Researcher: Which surface of ribosome-binding factor A, from Bacteria division Kazan-3B-28, does this nanobody cover?

The target sequence is MGHRVARIQSEIERILGEFFLKEGRGFGIGMVSVNGILVSSDLASAKVLVSFIGEQHPEAAFKKLIKHGRDVQTFIFRRLQIRKVPKLIFELDKDPAGAYRVDQLLDDIDRSKTKDPNI

The starting nanobody is QVQLVESGGGLVQAGGSLTLSCVASGRSISRYNMGWFRQAPGKEREFVAAIRSIDGSTNYADSVKGRFTISRDDAKNTVYLQMNSLKPEETAVYYCAAQSPIFKNFLESRFAYWGQGTQVTVSS

Modelled complex:
């Protein structure tokens, strides 16, 4: 069960790295680091944690990324050869300790998905 | 809001074995990457081992590979650390910790929940 989701999660991370390398300058967002990704078990959504390397105004860069969200989603769709492509939900990684958001991210994913029967 | 409680620490002779347990309450550990860290006197806390929630894959510090094994029992909401061939320099307080599975690395700063620690003393 989790091996398929883990493989798709890794593939999305790889494709996102390629996208940001190729397209980041065109969006004015500079160098993007993907610090984490969490794909729901039903593949409906993917939370993507990003930071902007060397950026003095990461909130502004993040807004530009969000503004181009359809371009990112389209790129993933064209490259990820599966029937259901997760909707990307970006989060700005402002705090390395990110701990204050951990339970909220887990709860959001679970509420939008069929629950693991072993819980 | 998960609470973690370590147990199984104690005094052991060099070359001996010890199993640490970490019992969780509040939430199922099935939703977290789980890890073990340790802190020897006068040293920084360091990573020992982790196990991922998504696929059960494991990672170990180089110094413990082949001797330590992390495992999880989701039905008991418990994480284990089997420590074999223990060395005196592995004397430390051992901590169980949990992090969101969104993180791809096991940096200490990415672990949100920590146990109180259990002392392991390896005598020569």
């Amino acid at each position: 069960m989790g091996h398929r989701v883990a493989r798709i999660q890794s593939e999305i991370e790889r494709i996102l790295g390629e996208f940001f390398l190729k397209e980041g300058r065109g969006f004015g967002i500079g160098m993007v680091s993907v610090n984490g990704i969490l794909v729901s078990s039903d593949l409906a959504s993917a939370k993507v944690l990003v930071s902007f390397i060397g950026e003095q105004h990461p909130e502004a860069a993040f807004k530009k990324l969000i503004k181009h969200g359809r371009d990112v989603q389209t790129f993933i769709f064209r490259r990820l050869q599966i029937r259901k492509v997760p909707k990307l939900i970006f989060e700005l990684d402002k705090d390395p300790a990110g701990a204050y958001r951990v339970d909220q991210l887990l709860d959001d994913i679970d509420r939008s998905k069929t629950k693991d029967p072993n819980i | 809001q998960v609470q973690l409680v370590e147990s199984g620490g104690g005094l052991v002779q060099a070359g001996g074995s010890l199993t640490l347990s970490c019992v969780a309450s509040g939430r199922s550990i099935s939703r977290y990457n789980m890890g073990w860290f340790r802190q020897a006197p006068g040293k920084e806390r360091e990573f020992v081992a982790a196990i991922r929630s998504i696929d059960g894959s494991t990672n170990y510090a180089d110094s413990v590979k082949g001797r330590f094994t992390i495992s999880r029992d989701d039905a008991k909401n418990t994480v284990y650390l089997q420590m074999n061939s223990l060395k005196p320099e592995e004397t430390a307080v051992y901590y169980c910790a949990a992090q969101s599975p969104i993180f791809k690395n096991f940096l200490e700063s990415r672990f949100a929940y920590w146990g109180q620690g259990t002392q392991v003393t390896v005598s020569s």

Modeller: It covers a strand edge, the N-terminal helix and an acidic stretch near the C-terminus. All structures and outcomes here reflect how a prediction model sees the interface, and none is measured. Each mutant is compared with the template, the best design so far.

Researcher: What about R27W with I54M? Arg27 in CDR1 forms a salt bridge with target Asp107, and Ile54 in CDR2 rests against target Val5 and Ala6.

Modeller: The pair is predicted to destabilize the complex, and no reliable pose emerges. Losing the bridge may hurt, but neither change is isolated.

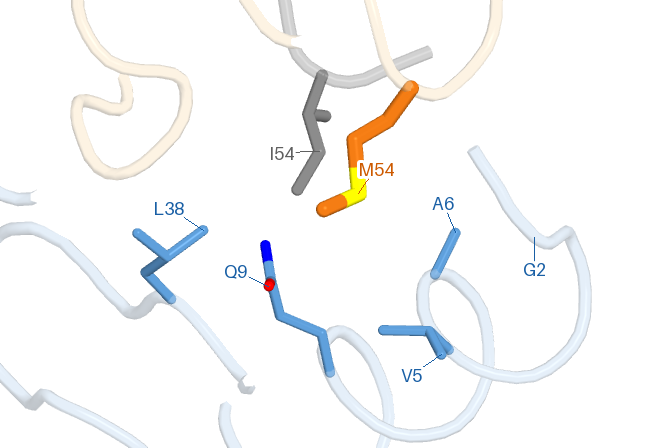
I54M beside target Val5 and Ala6, with the old side chain gray, the new one orange and target residues blue. The close-ups each come from a single predicted structure, whose polar contacts are dashed; the text follows the consensus of the predictions, so the two can differ.

Researcher: And R27K with R110G? Arg110 in CDR3 pairs with target Asp93 and leans on Pro96.

Modeller: By the model, this mutant is less likely to bind, and its placement is uncertain. Lysine keeps the charge at binder position 27, so I suspect the glycine, which cannot form a salt bridge.

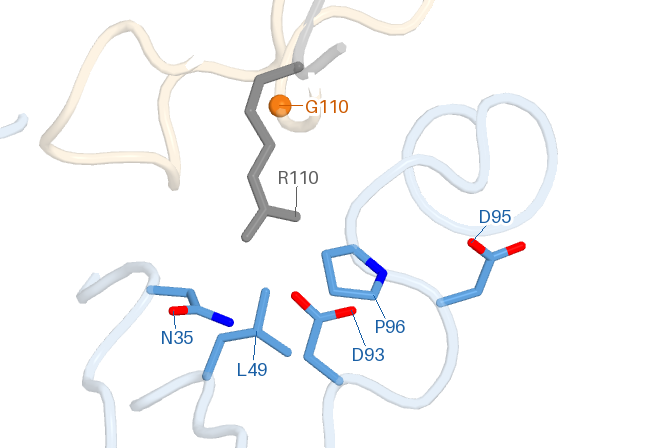
R110G near target Asp93 and Pro96.

Researcher: Binder Arg31 bridges to target Asp110, while binder Asp55 touches target His3 and Ala6. What do R31W and D55H do?

Modeller: They destabilize the predicted complex, leaving no dependable contacts to read. Tryptophan cannot replace arginine's charge, which may contribute.

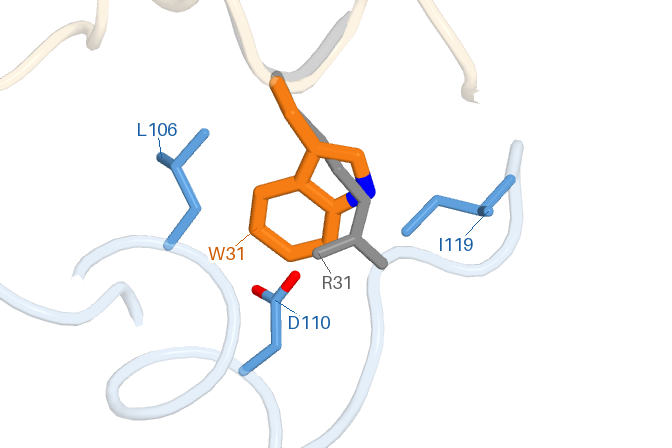
R31W laid onto the template's pose, near target Leu106 and Asp110.

Researcher: How about F103P with S109P in CDR3? Phe103 lies against target Leu49, and Ser109 grazes target Ala97.

Modeller: Binding becomes less likely, and the model finds no convincing pose. Prolines restrict the backbone and could distort the loop, which also loses an aromatic ring.

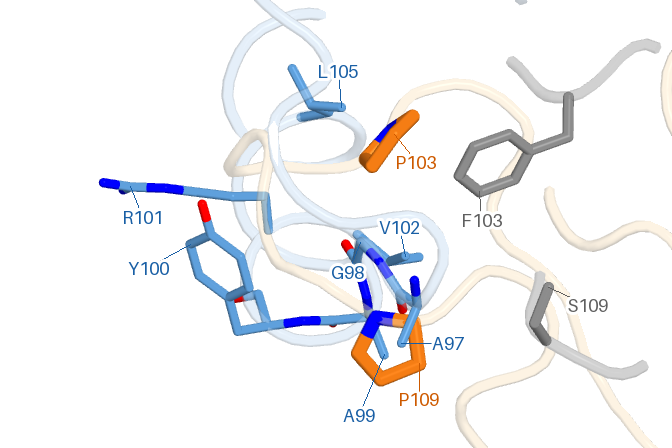
F103P and S109P laid onto the template's pose, near target Ala97 through Val102.

Researcher: What of R31P with P101L? Besides Arg31's bridge, this involves Pro101 in CDR3, which contacts target Leu38 and Leu106.

Modeller: The prediction is a less stable complex with no clear arrangement. Either the missing bridge or a looser CDR3 could be responsible.

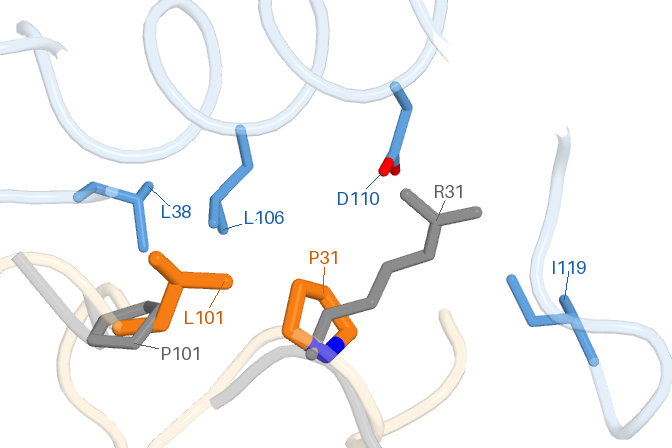
P101L and R31P laid onto the template's pose, near target Leu38, Leu106 and Asp110.

Researcher: And S30G with D55L? Binder Ser30 has no consistent partner, and Asp55 sits against the target's N-terminal helix.

Modeller: The model rates this mutant less likely to bind and cannot place it reliably. The helix tip may suit aspartate better than leucine, though glycine could also loosen CDR1.

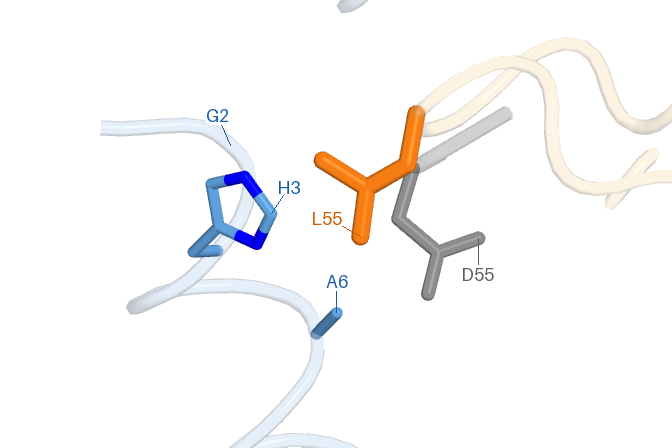
D55L beside target Gly2, His3 and Ala6.

Researcher: Suppose D55H, P101W and S109V come together, at positions facing the target's helix, Leu38 and Ala97, respectively?

Modeller: They are predicted to destabilize the complex. Tryptophan may be too bulky there, but with three changes and no trustworthy pose, that is a guess.

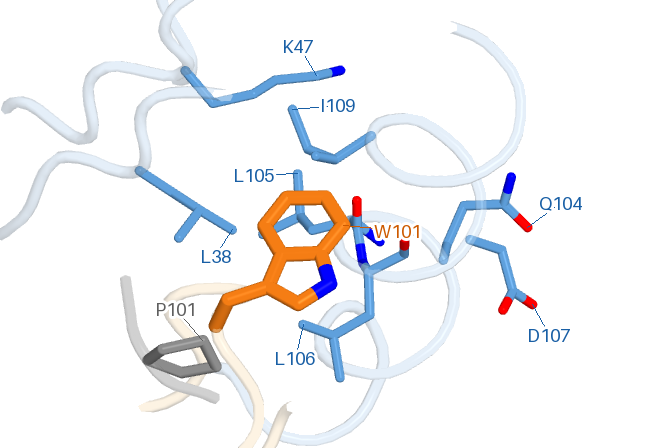
P101W laid onto the template's pose, near target Leu38, Lys47 and Leu106.

Researcher: What does R110E do alone, at the arginine paired with target Asp93?

Modeller: It makes binding less likely, by the model, and the pose is unresolved. Glutamate would probably repel target Asp93 and Asp95. Together with the R110G mutant, this suggests the arginine matters.

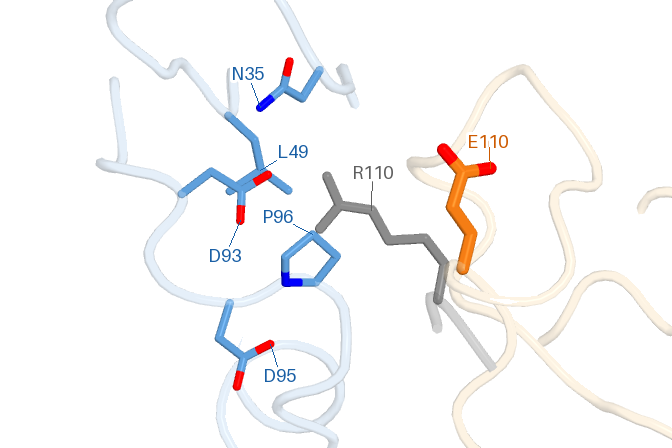
R110E near target Asp93, Asp95 and Pro96.

Researcher: And F103H, changing the ring against target Leu49?

Modeller: Predicted stability is about the same, so the starting design remains the template. Histidine only brushes target Asn35 and Leu49, suggesting that close packing here is not essential.

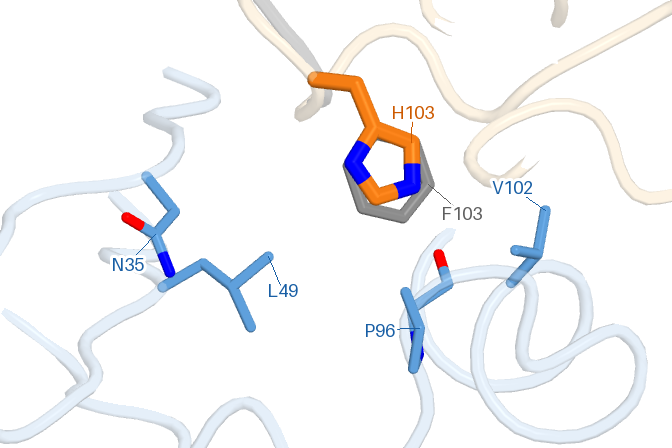
F103H beside target Asn35 and Leu49.

Researcher: What about K104F in CDR3? Lys104 forms a salt bridge with target Glu13, hydrogen-bonds to the target's Val34 backbone and touches its Asn35.

Modeller: This change is predicted to stabilize the complex, and the mutant becomes the template. Phe104 lies against target Glu13 and Val34 through Ile37, and makes a backbone hydrogen bond with the target's Asn35 backbone. The ring probably fills the space between helix and strand well enough to outweigh the lost bridge.

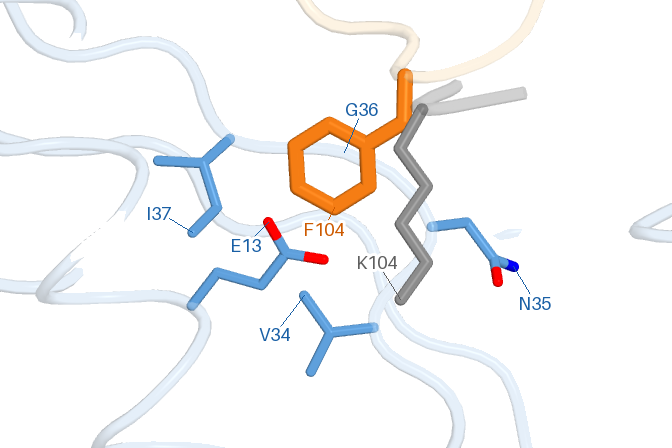
K104F among target Glu13 and Val34 through Ile37.

Researcher: How do I29L, F103Y and N105Q fare? Binder Ile29 and Asn105 lack lasting contacts, while Phe103 meets target Leu49.

Modeller: The model finds binding more likely, so all three enter the template. Tyr103 keeps that contact, and Leu29 and Gln105 still have no regular partner. Binder Tyr32 and Tyr113 now reach target Val102, so the benefit may be indirect, and no single change can claim it.

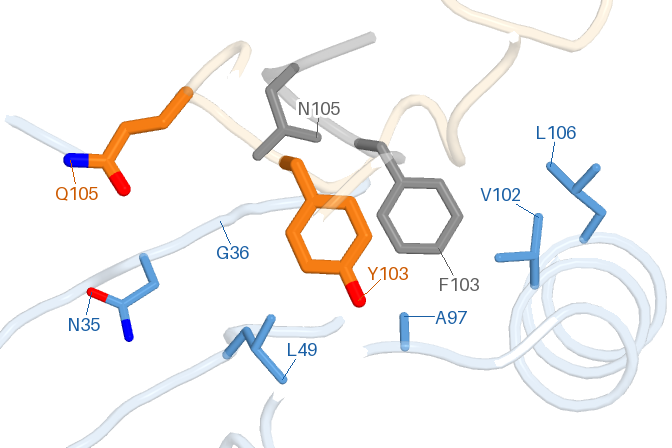
F103Y and N105Q near target Asn35, Leu49 and Ala97.

Researcher: And I54V with Y113R? Binder Ile54 now touches target Val5, Ala6 and Gln9. Tyr113 in CDR3 contacts target Val102 and hydrogen-bonds to target Asp103.

Modeller: Together they stabilize the predicted complex and are carried forward. Val54 keeps target Val5 and Ala6, while Arg113 forms a salt bridge with target Asp103. The pose shifts: binder Arg31 leaves target Leu106, and binder Tyr32 loses its hold on target Val102 and Asp103. The new bridge may help, but so may the smaller side chain against the helix.

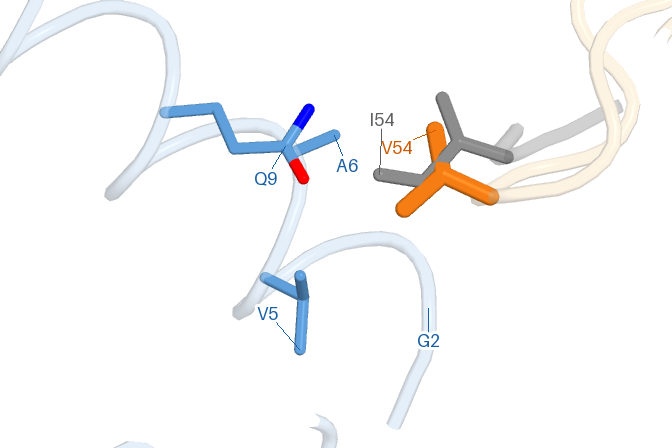
I54V beside target Val5, Ala6 and Gln9.

Researcher: What about S100G with I102P? Binder Ser100 touches target Val102. Binder Ile102 nestles among target Gly36, Ile37, Leu38, Lys47 and Leu49, bonding backbone to backbone with Ile37.

Modeller: This mutant is far less likely to bind, by the model, and has no credible pose. Proline lacks an amide hydrogen and fits strands poorly, so it plausibly disrupts that pairing, though glycine may contribute.

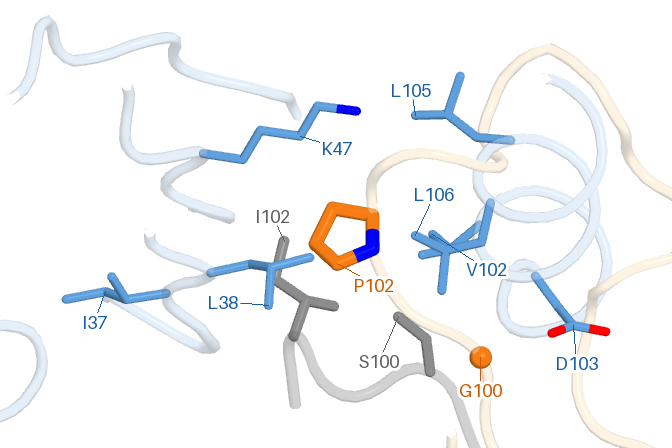
I102P and S100G laid onto the template's pose, near target Ile37, Leu38 and Val102.

Researcher: And I102V at that same strand contact, with A112Y? Binder Ala112 only skims target Ala99 and Asp103.

Modeller: Strong destabilization is predicted, with the placement uncertain. Valine may underfill the site, or tyrosine may crowd the interface; the pair cannot distinguish these.

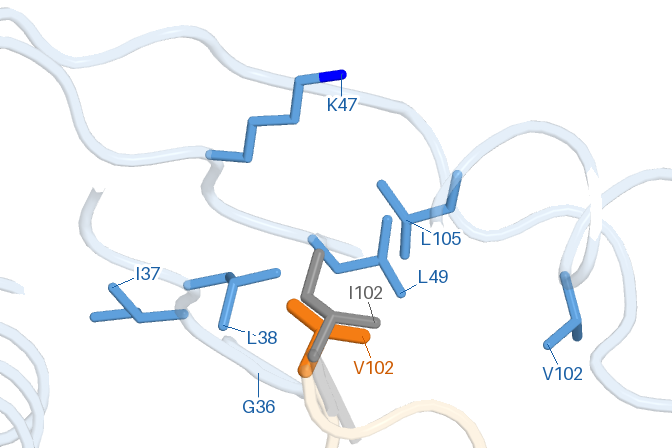
I102V among target Gly36, Ile37, Leu38, Lys47 and Leu49.

Researcher: What happens with Y32R and Y103W? Binder Tyr32 now just grazes target Asp103, and binder Tyr103 rests on target Leu49.

Modeller: Modelled binding becomes much less likely, and no pose is dependable. Tryptophan may exceed the room available to single rings, but the arginine could also be responsible.

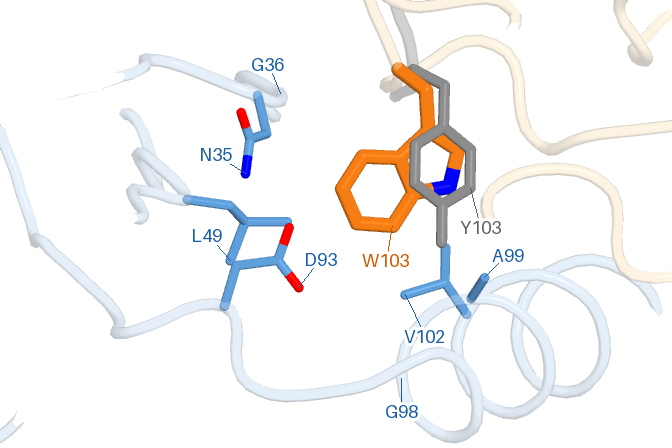
Y103W near target Asn35, Leu49 and Asp93.

Researcher: How about S100D with R113D? Binder Ser100 contacts target Val102, and Arg113 bridges to target Asp103.

Modeller: They are predicted to stabilize the complex, and both join the template. Neither aspartate holds a steady contact. The pose shifts, binder Leu107 settles against target Gly98, and binder Arg110 gains a hydrogen bond to the backbone of target Asp95. Perhaps the added negative charge steers the binder off the acidic stretch into a better fit. The Arg113 bridge appears dispensable.

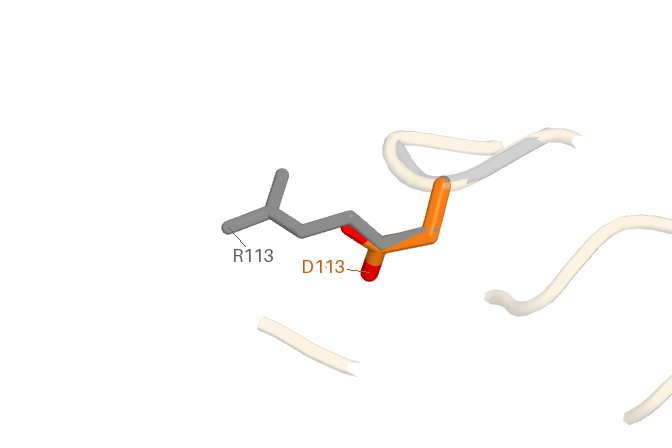
R113D with the old binder laid onto the new pose, and no target residue close enough to draw.

Researcher: And Q105I with L107R? Binder Gln105 lightly touches target Gly98 and Ala99, and Leu107 has that new Gly98 contact.

Modeller: The model makes this mutant far less likely to bind. In a shifted pose, Ile105 meets target Arg101 and Pro117, while Arg107 hardly reaches target Tyr100 and Asn118. These contacts seem a poor substitute for the previous seating on Gly98.

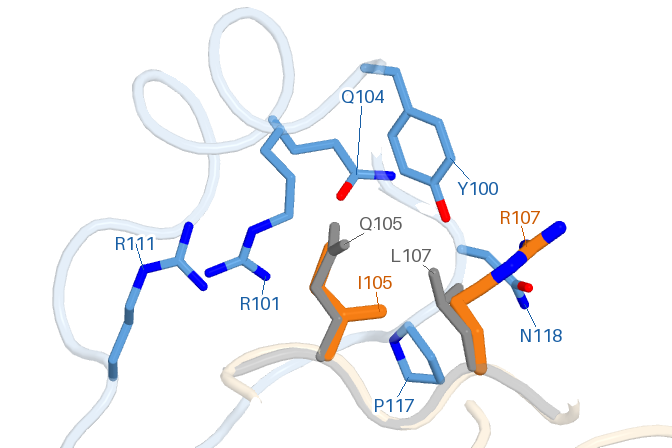
Q105I and L107R near target Tyr100, Arg101, Pro117 and Asn118, with the old binder laid onto the new pose.

Researcher: What does P101I do, where the proline sits against target Leu38?

Modeller: It greatly destabilizes the predicted complex. Ile101 still touches target Leu38, and binder Val54 gains target Gly2, so the contacts do not explain it. Proline's rigidity may hold CDR3 in shape, consistent with the earlier mutants carrying leucine or tryptophan here.

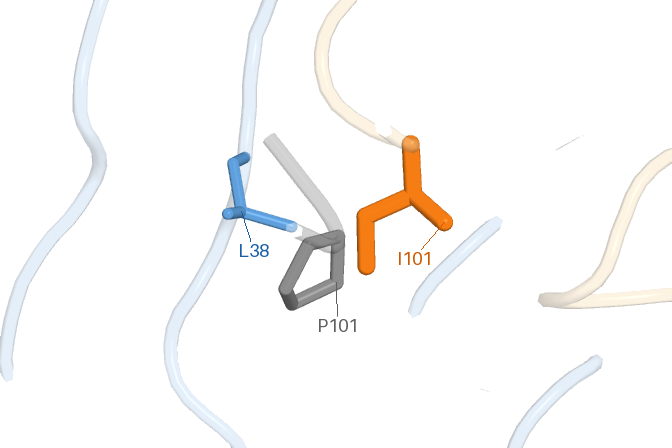
P101I beside target Leu38.

Researcher: Which design is best overall?

Modeller: The one carrying I29L, I54V, S100D, F103Y, K104F, N105Q and Y113D, numbered sequentially along the chain rather than by an antibody scheme. By the model, it is far more likely to bind than the start, and its interface is confidently placed.

Its sequence is QVQLVESGGGLVQAGGSLTLSCVASGRSLSRYNMGWFRQAPGKEREFVAAIRSVDGSTNYADSVKGRFTISRDDAKNTVYLQMNSLKPEETAVYYCAAQDPIYFQFLESRFADWGQGTQVTVSS

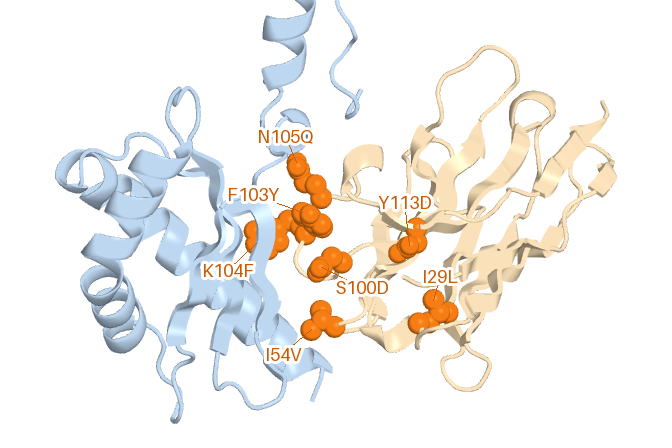
The whole final complex, with the target pale blue, the binder pale orange and side chains that differ from the start as orange spheres.

Researcher: So what does this target want from a binder?

Modeller: The predictions favor a CDR3 that pairs its backbone with target Asn35 and Ile37 and covers that strand with largely nonpolar side chains: rigid Pro101, branched Ile102, a single aromatic ring at 103, and Phe104. Around this core, they favor binder Arg110 against target Asp93, binder Leu107 on target Gly98, and compact Val54 and Asp55 from CDR2 against the N-terminal helix. Salt bridges to target Asp103, Asp107 and Asp110 are absent from the best design.

They argue most directly against replacing binder Pro101 or making position 110 acidic. Less certainly, because those changes come in combinations, they disfavor new prolines in CDR3, trimming Ile102, tryptophan at 103 and arginine at 107.